The target is a bacterial DUF1616 domain-containing protein.

Target sequence: MGILNEDKKAEDYPTRAAVNDTISFYVTVGNHLKRDLSFQVQVKRGNKDTKLAPDVPTNGSLDFIVGNFTISNREDWISQKLNISFSQIGENQIIITELWQIKNNIPEFYTKLWVRLNITN

Starting nanobody, numbered sequentially along the chain: QVQLVESGGGLVQAGGSLRLSCAASGYTSGTYYMGWYRQAPGKERELVAGINTDTGLTYYADSVKGRFTISRDNAKNTVYLQMNSLKPEDTAVYYCAAQQLRKDLIRYWGQGTQVTVSS

Predicted structure:
């Protein structure tokens, strides 16, 4: 799983944005399983109090879900352009992307990535 | 061109129930994701319940699981949120949203309906 900036590069993520400004990004998923991968991506907002333990979903504020998608073994997927904004000023705000596998029509948490930024006027 | 009209908000005592409705118009055939969002003062807007209109798969935020139920009436093009065992922390403006799975992700929003839960 990866996060790409608005230019589809895994670099130069925004470190600040104004309140209600649109932040554009992409998510990538590579399937290295020996089977088809069905999944969804959950996009959440976090703040300075959000716990980012590696093996559990965050308690961030869910903004949207993208999916469900299925990709074959050894294939890569890139999302459509995703947009998020923050309505509250604050330091240490977080864009959180969570990968959830779909097994028997049930989403199960798999992994996450995140980007930190400050939201100003 | 999707238009969403919410109804059913109001003032209710803790432990009470409300049923929100979202009438949708301008839909075309295809896959849509529909959801209920809420925003309390000083907080970010969050998805509390959603339904994939193609597969029927539902989502609930942990804070509402077991208390809220999302459903859809395809004949009326209407999505419902049944809210039971309401708590003061459920107080917020509730928004209906429709999401299209296109090249760019596009969301359409209703005007919002106030839900106030008194202790």
């Amino acid at each position: 799983m990866g996060i790409l900036n608005e230019d589809k590069k895994a670099e130069d993520y925004p470190t600040r944005a104004a309140v209600n400004d649109t932040i554009s990004f992409y998510v990538t998923v590579g399937n290295h399983l020996k089977r088809d991968l069905s999944f969804q991506v959950q996009v959440k907002r976090g703040n300075k109090d959000t716990k980012l333990a590696p093996d559990v979903p965050t308690n961030g504020s869910l903004d949207f879900i993208v999916g469900n998608f299925t990709i074959s073994n050894r294939e890569d997927w890139i999302s459509q352009k995703l947009n998020i904004s923050f309505s509250q000023i604050g330091e240490n705000q977080i864009i959180i992307t969570e990968l959830w596998q779909i097994k028997n029509n049930i989403p199960e948490f798999y992994t996450k990535l995140w980007v930190r930024l400050n939201i100003t006027n | 061109q999707v238009q969403l009209v919410e109804s059913g908000g109001g003032l209710v005592q803790a432990g009470g129930s409300l049923r929100l409705s979202c009438a949708a118009s301008g839909y075309t055939s295809g896959t849509y994701y529909m959801g209920w969002y809420r925003q309390a003062p000083g907080k970010e807007r969050e998805l509390v319940a959603g339904i994939n209109t193609d597969t029927g798969l539902t989502y609930y935020a942990d804070s509402v699981k077991g208390r809220f139920t999302i459903s859809r009436d395809n004949a009326k093009n209407t999505v419902y949120l049944q809210m039971n065992s309401l708590k003061p922390e459920d107080t917020a403006v509730y928004y209906c949203a429709a999401q299209q799975l296109r090249k760019d992700l596009i969301r359409y929003w209703g005007q919002g309906t106030q839900v106030t839960v008194s202790s």

All structures and outcomes described here are computational predictions, and none has been confirmed by experiment.

## Mutant 1: Y59W

Y59W enlarges a CDR2 tyrosine that rests against target Leu62 and Ile65. What it produces, relative to the starting design, is weaker predicted binding. The tryptophan keeps both contacts, and binder Leu105 gains one with target Gln80, so lost packing does not explain the result. A larger ring may simply fit this site less well.

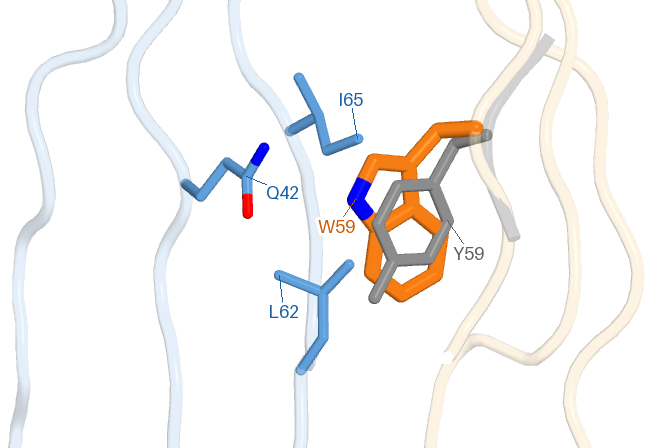
Y59W beside target Gln42, Leu62 and Ile65, with the old side chain in gray, the new one in orange and target residues in blue. Only one of the repeated predictions is pictured each time, with dashes for its possible hydrogen bonds; the discussion ignores those that don't recur across predictions.

## Mutant 2: Y33W and L105A

Y33W alters a CDR1 contact with target Ile65, while L105A shortens a CDR3 leucine lying against target Phe64 and Leu82. If both are engineered into the binder, the target is predicted to find it a far looser partner. No reliable binding mode emerges. Lost hydrophobic packing at 105 and crowding at 33 are both plausible causes.

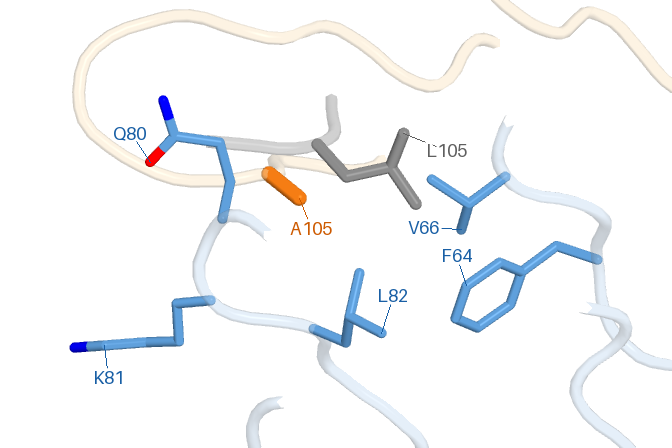
L105A with target Phe64, Val66, Gln80, Lys81 and Leu82.

## Mutant 3: R102P and D104P

R102P and D104P place prolines in CDR3, where Arg102 grazes target Gln80 and Asp104 grazes target Gln80 and Lys81. Introduce them and the result is a decline in predicted binding. Pro102 meets target Phe69 and Pro104 meets Gln80, but these contacts may not compensate for restricting the loop's backbone or losing the arginine.

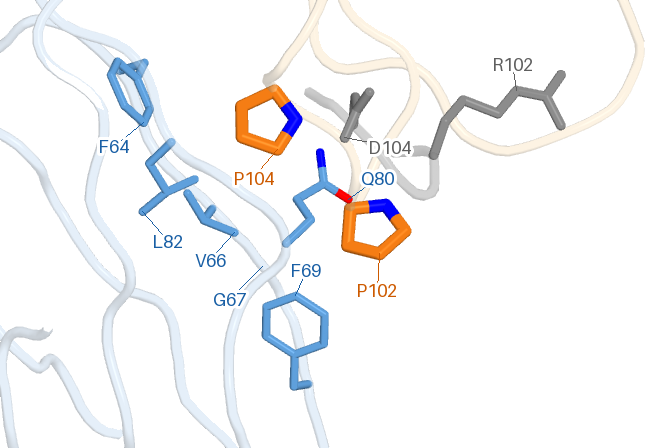
R102P and D104P near target Phe69, Gln80 and Leu82, with the old binder superposed on the new pose.

## Mutant 4: Y59W and D104W

Y59W again replaces the tyrosine on target Leu62 and Ile65, now alongside D104W at the edge of target Gln80 and Lys81. The pair produces much weaker predicted binding, and the complex cannot be modelled with confidence. Since Y59W alone is less damaging, Trp104 appears to add to the penalty in this background.

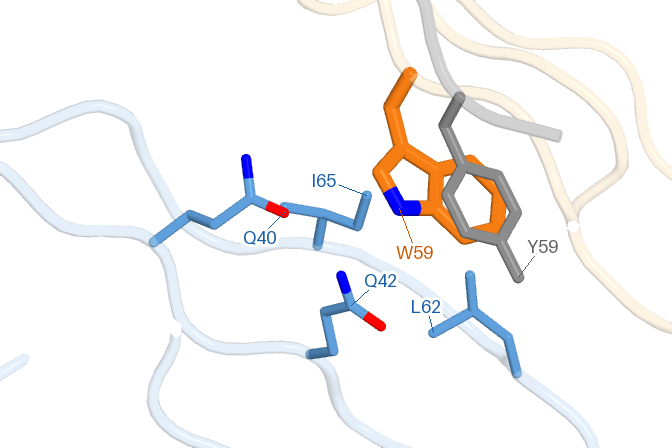
Y59W with target Gln40, Gln42, Leu62 and Ile65.

## Mutant 5: Y33A and R107H

Y33A removes the ring that touches target Ile65. R107H replaces a CDR3 arginine that forms a salt bridge with target Asp63, hydrogen-bonds to its backbone and lies against Phe64. With these substitutions, the target is expected to find the binder a much looser partner. The pose becomes uncertain. Histidine is shorter than arginine and mostly uncharged, so it would poorly reproduce the salt bridge, though the missing tyrosine could matter as much.

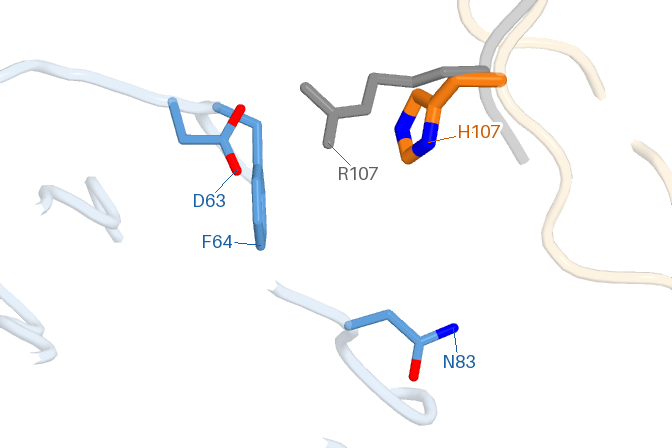
R107H near target Asp63, Phe64 and Asn83, with the mutant superposed on the earlier pose.

## Mutant 6: R102N

R102N shortens and neutralizes the CDR3 arginine that only brushes target Gln80. Introduce it and predicted binding falls sharply, leaving no dependable pose. So marginal a contact does not account for the loss, and the arginine may instead support the loop's conformation or its electrostatics.

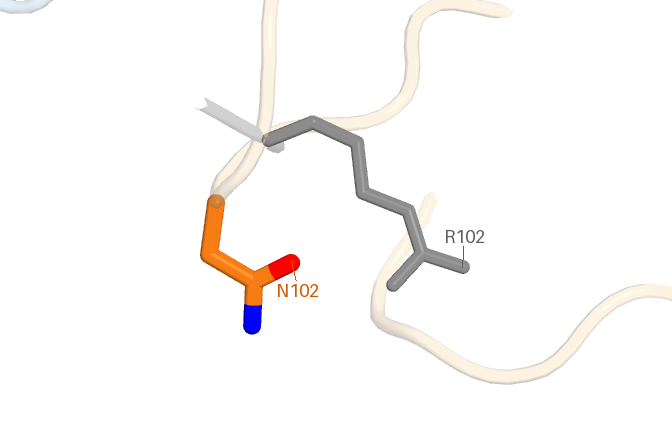
R102N superposed on the earlier pose, with no target residue close enough to be drawn.

## Mutant 7: Y59T and L101A

Y59T replaces the ring on target Leu62 and Ile65 with a small polar group, and L101A trims a CDR3 leucine that scarcely reaches target Gly67. What they produce is tighter predicted binding, and this mutant becomes the current lead.

Thr59 gives up Leu62, keeps Ile65 and hydrogen-bonds to target Gln40, while Ala101 grazes target Gln80. Binder Tyr32 and Leu57 gain contacts with target Gly67 and Ile102, respectively, as framework Tyr37 and Glu44 lose some with target Asp63 and Gln88. The new hydrogen bond is a plausible source of the gain, although the two substitutions cannot be separated.

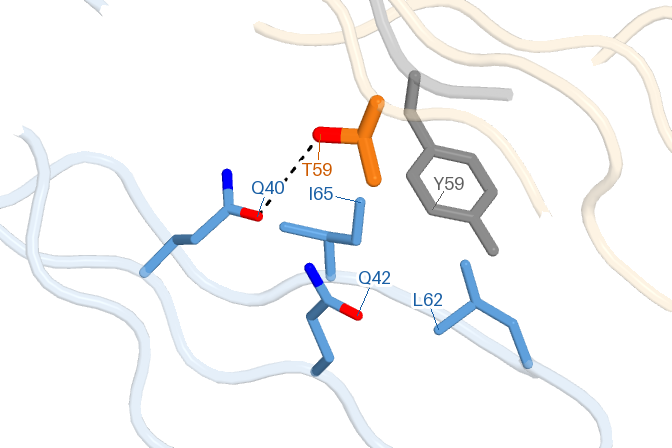
Y59T with target Gln40, Gln42, Leu62 and Ile65.

## Mutant 8: Y32G and R107Y

Y32G deletes the CDR1 side chain lying on target Gly67, and R107Y replaces the arginine that engages target Asp63 and Phe64. Engineered into the current lead, they make it a far looser predicted partner, with no credible pose. Tyrosine cannot form the salt bridge, and glycine both removes packing and makes a loop more flexible, so either could be responsible.

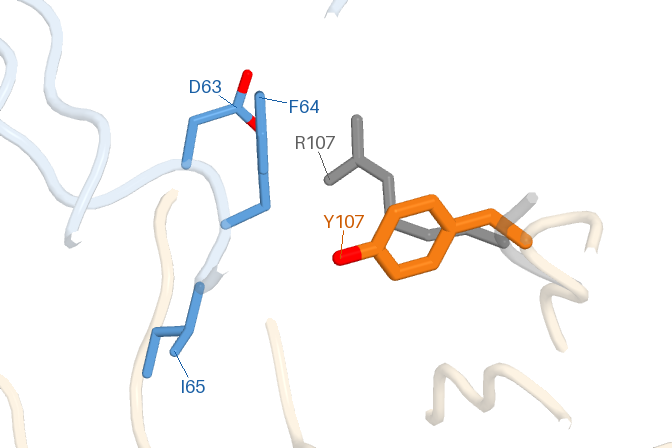
R107Y near target Asp63, Phe64 and Ile65, with the mutant superposed on the earlier pose.

## Mutant 9: L57Y

L57Y changes a CDR2 leucine nestled against target Ile102, Asn105 and Pro107. Introduce it and the result is a steep decline in predicted binding. The model no longer places the binder reliably, which suggests that this patch suits a compact aliphatic group better than a long, rigid ring with a polar tip.

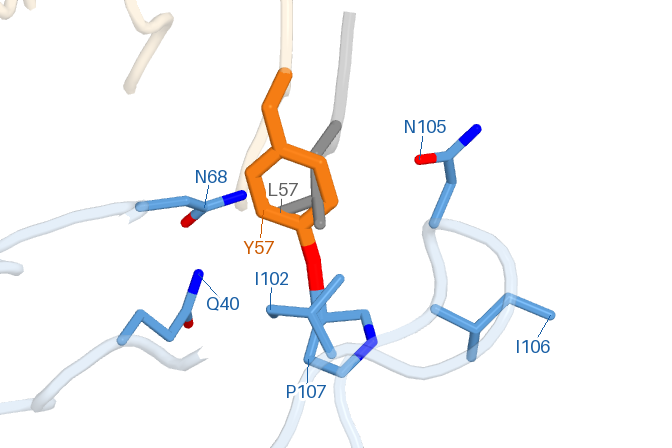
L57Y with nearby target residues, including Ile102, Asn105 and Pro107.

## Mutant 10: Q99M, A101W and D104N

Three CDR3 positions change together. Q99M removes a glutamine that hydrogen-bonds to the backbone of target Ile65, while A101W and D104N replace residues that lightly touch target Gln80 and, for Asp104, also Lys81. What they produce is essentially unaltered predicted binding, so the current lead stays.

Trp101 spreads across target Val66, Phe69, Gln80 and Leu82, Asn104 rests on Lys81, and Met99 grazes Phe64. Binder Tyr32 now bonds to the Ile65 backbone. These gains may be offset by the loss of binder Glu44's salt bridge to target Arg45 and binder Arg107's packing on Phe64.

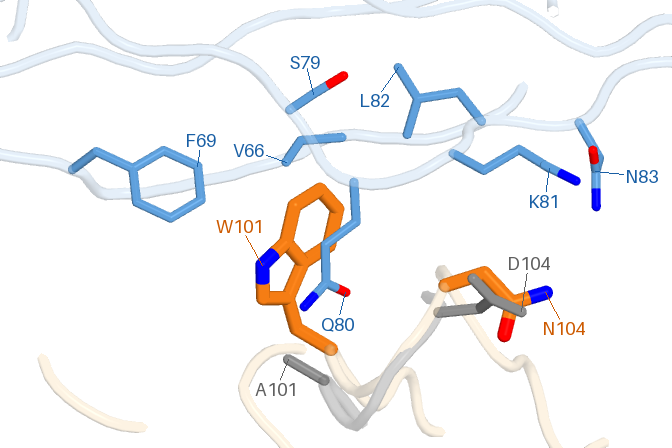
A101W and D104N near target Val66, Phe69, Gln80, Lys81 and Leu82.

## Mutant 11: Y33L and R102Q

Y33L replaces the tyrosine on target Ile65, and R102Q alters an arginine whose backbone, in the current lead, hydrogen-bonds to target Gln80. If both are engineered in, the target is predicted to find the binder a much looser partner.

Leu33 still touches Ile65, while Gln102 contacts target Phe69 and the Asn68 backbone instead of Gln80. Binder Tyr32 loses target Gly67, Leu57 loses Pro107, and Glu44 loses its salt bridge. The loss resembles that with R102N and is consistent with a need for arginine, though Y33L may contribute.

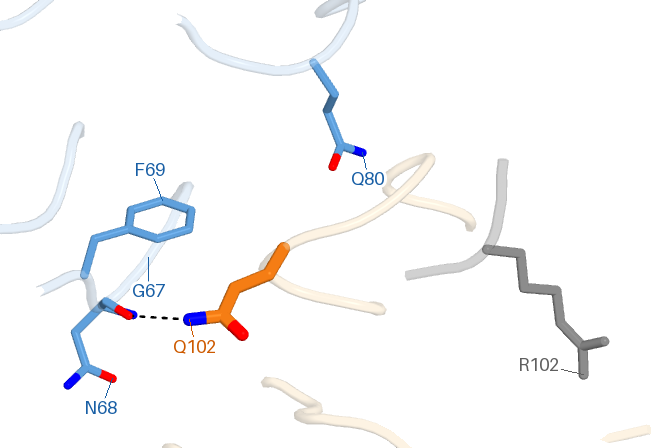
R102Q near target Gly67, Asn68, Phe69 and Gln80, with the old binder superposed on the new pose.

## Mutant 12: T55H and A101H

T55H changes a CDR2 threonine whose backbone hydrogen-bonds to target Asn105, and A101H enlarges the alanine near target Gln80. Introduce them and predicted binding drops substantially, with no well-defined complex. Position 101 has accommodated tryptophan, so size there is an unlikely cause. Histidine's polarity at 101 or a disturbance of CDR2 is more plausible.

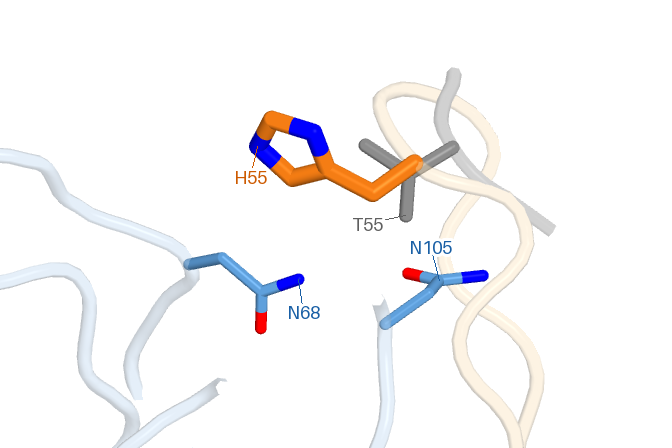
T55H near target Asn68 and Asn105, with the mutant superposed on the earlier pose.

## Mutant 13: T59N

T59N exchanges the threonine that bonds to target Gln40 and touches Ile65 for another small polar residue. What it produces is tighter predicted binding, and it is carried forward in the current lead. Asn59 keeps both interactions, while binder Leu47 loses its contact with Ile65. The contacts alone do not explain the gain, but the amide may meet Gln40 with better geometry than the hydroxyl does.

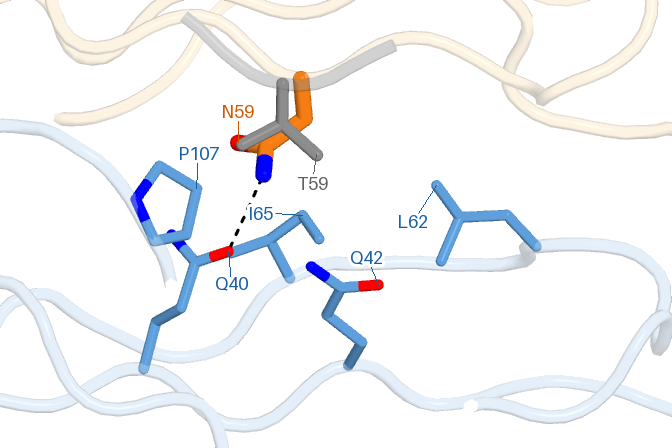
T59N with target Gln40, Gln42, Leu62, Ile65 and Pro107.

## Mutant 14: Q99F

Q99F puts an aromatic ring in place of the glutamine bonded to the backbone of target Ile65. If it is engineered in, the target is expected to find the binder a largely unchanged partner, and the current lead is retained. Phe99 lies against target Phe64 and Ile65, and binder Tyr32 takes over the backbone bond, as it does alongside Met99. The exchange appears roughly even.

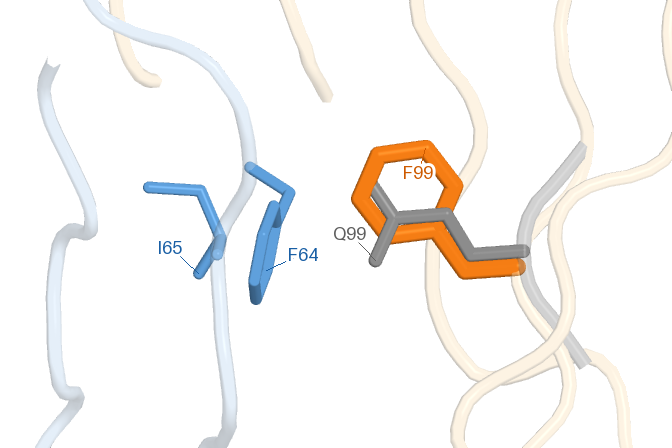
Q99F with target Phe64 and Ile65.

## Mutant 15: N52D and D104F

N52D adds a negative charge in CDR2, where Asn52 skims target Gly67 and Asn68. D104F removes one from a residue that now rests on target Lys81. Introduce both and the result is a large decline in predicted binding, without a trustworthy pose. Aspartate lacks asparagine's hydrogen-bond donor and may be poorly suited to nearby backbone carbonyls, but a contribution from Phe104 cannot be excluded.

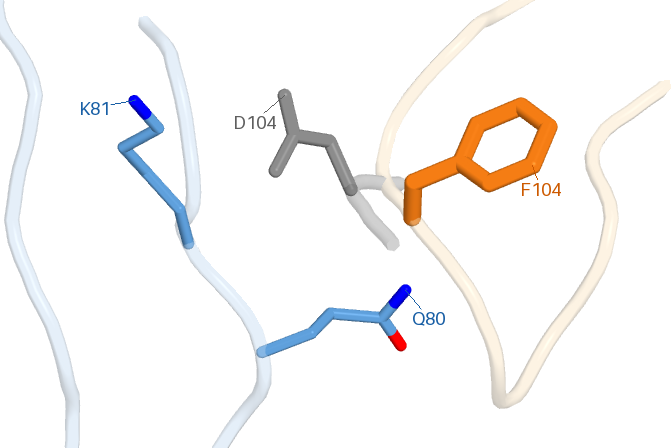
D104F near target Gln80 and Lys81, with the mutant superposed on the earlier pose.

## Mutant 16: T53V, Q99L and A101L

T53V changes a CDR2 residue with no consistent target contact, Q99L removes the glutamine's bond to the target Ile65 backbone, and A101L restores the original leucine beside target Gln80. What they produce is tighter predicted binding, and all three pass into the current lead.

Leu101 now sits against target Val66 and Gln80, Leu99 grazes Phe64 and Ile65, and Val53 still makes no stable contact. Binder Tyr32 bonds to the Ile65 backbone and touches Val66, while Leu47 regains Ile65. Fuller coverage of this hydrophobic strand probably helps, but no single substitution can be credited.

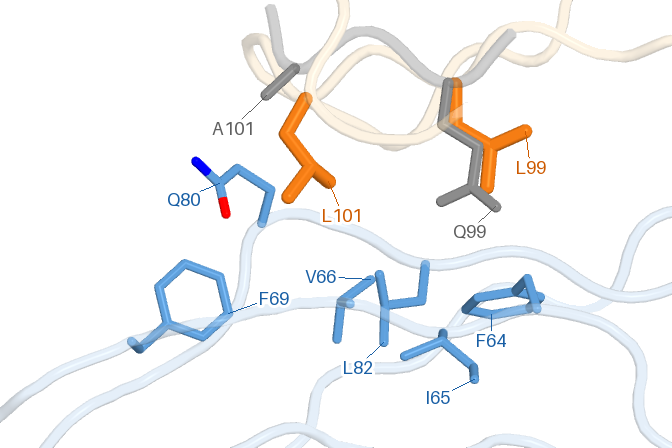
Q99L and A101L near target Phe64, Ile65, Val66 and Gln80.

## Mutant 17: D104Y

D104Y replaces the CDR3 aspartate resting on target Lys81. Engineered into the current lead, it leaves the binder an essentially unchanged predicted partner and is not retained. Tyr104 also lies against Lys81, suggesting that this position neither requires a negative charge nor excludes an aromatic ring.

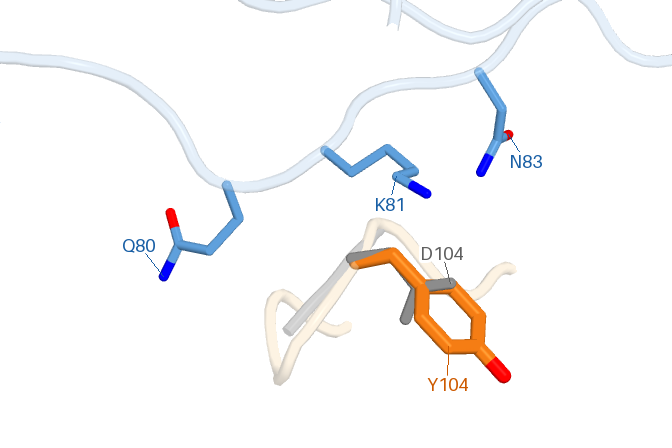
D104Y with target Gln80, Lys81 and Asn83.

## What the predictions favor

Mutant 16 is the best design overall, with a confidently modelled interface and far stronger predicted binding than the starting nanobody. Its net substitutions are T53V, Y59N and Q99L.

Final sequence: QVQLVESGGGLVQAGGSLRLSCAASGYTSGTYYMGWYRQAPGKERELVAGINVDTGLTNYADSVKGRFTISRDNAKNTVYLQMNSLKPEDTAVYYCAALQLRKDLIRYWGQGTQVTVSS

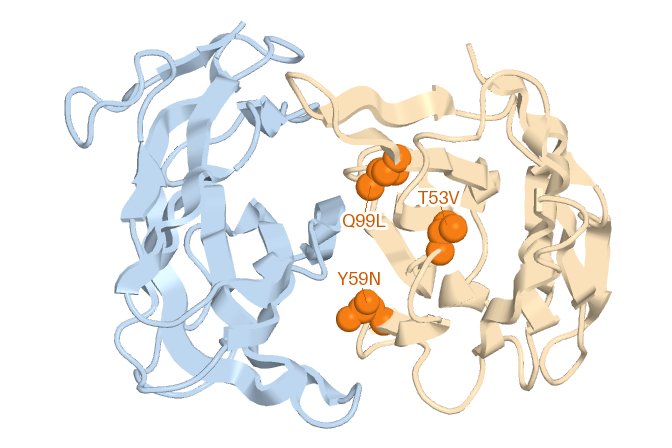
The final complex, with the target in pale blue, the binder in pale orange and side chains that differ from the start as orange spheres.

The predictions favor a binder that covers the target strand from Leu62 to Gly67 with hydrophobic side chains while hydrogen-bonding to its backbone. Binder Tyr32, Tyr33, Leu47 and Leu101 supply much of that packing, and Leu105 spans target Phe64 and Leu82. Binder Arg107 pairs with target Asp63, and the CDR3 backbone bonds to target Lys81 and Asn83. Framework Tyr37 and Glu44, never varied here, add contacts with target Asp63 and Arg45, respectively.

In CDR2, the preferred residues are a small polar one at 59, with asparagine the best tested for reaching target Gln40, and leucine at 57 against target Ile102 and Pro107. Asn52 bonds to the target Gly67 backbone in the final model. In CDR3, position 99 accepts hydrophobic residues, with Tyr32 taking over its hydrogen bond, and position 104 tolerates tyrosine.

The clearest substitutions to avoid are tryptophan at 59, tyrosine at 57 and asparagine at 102, where arginine is best kept despite its sparse contacts. Every mutant altering Tyr32, Tyr33, Asn52, Thr55, Leu105 or Arg107 also has much weaker predicted binding, so the predictions favor preserving these residues, although each is tested only in combination.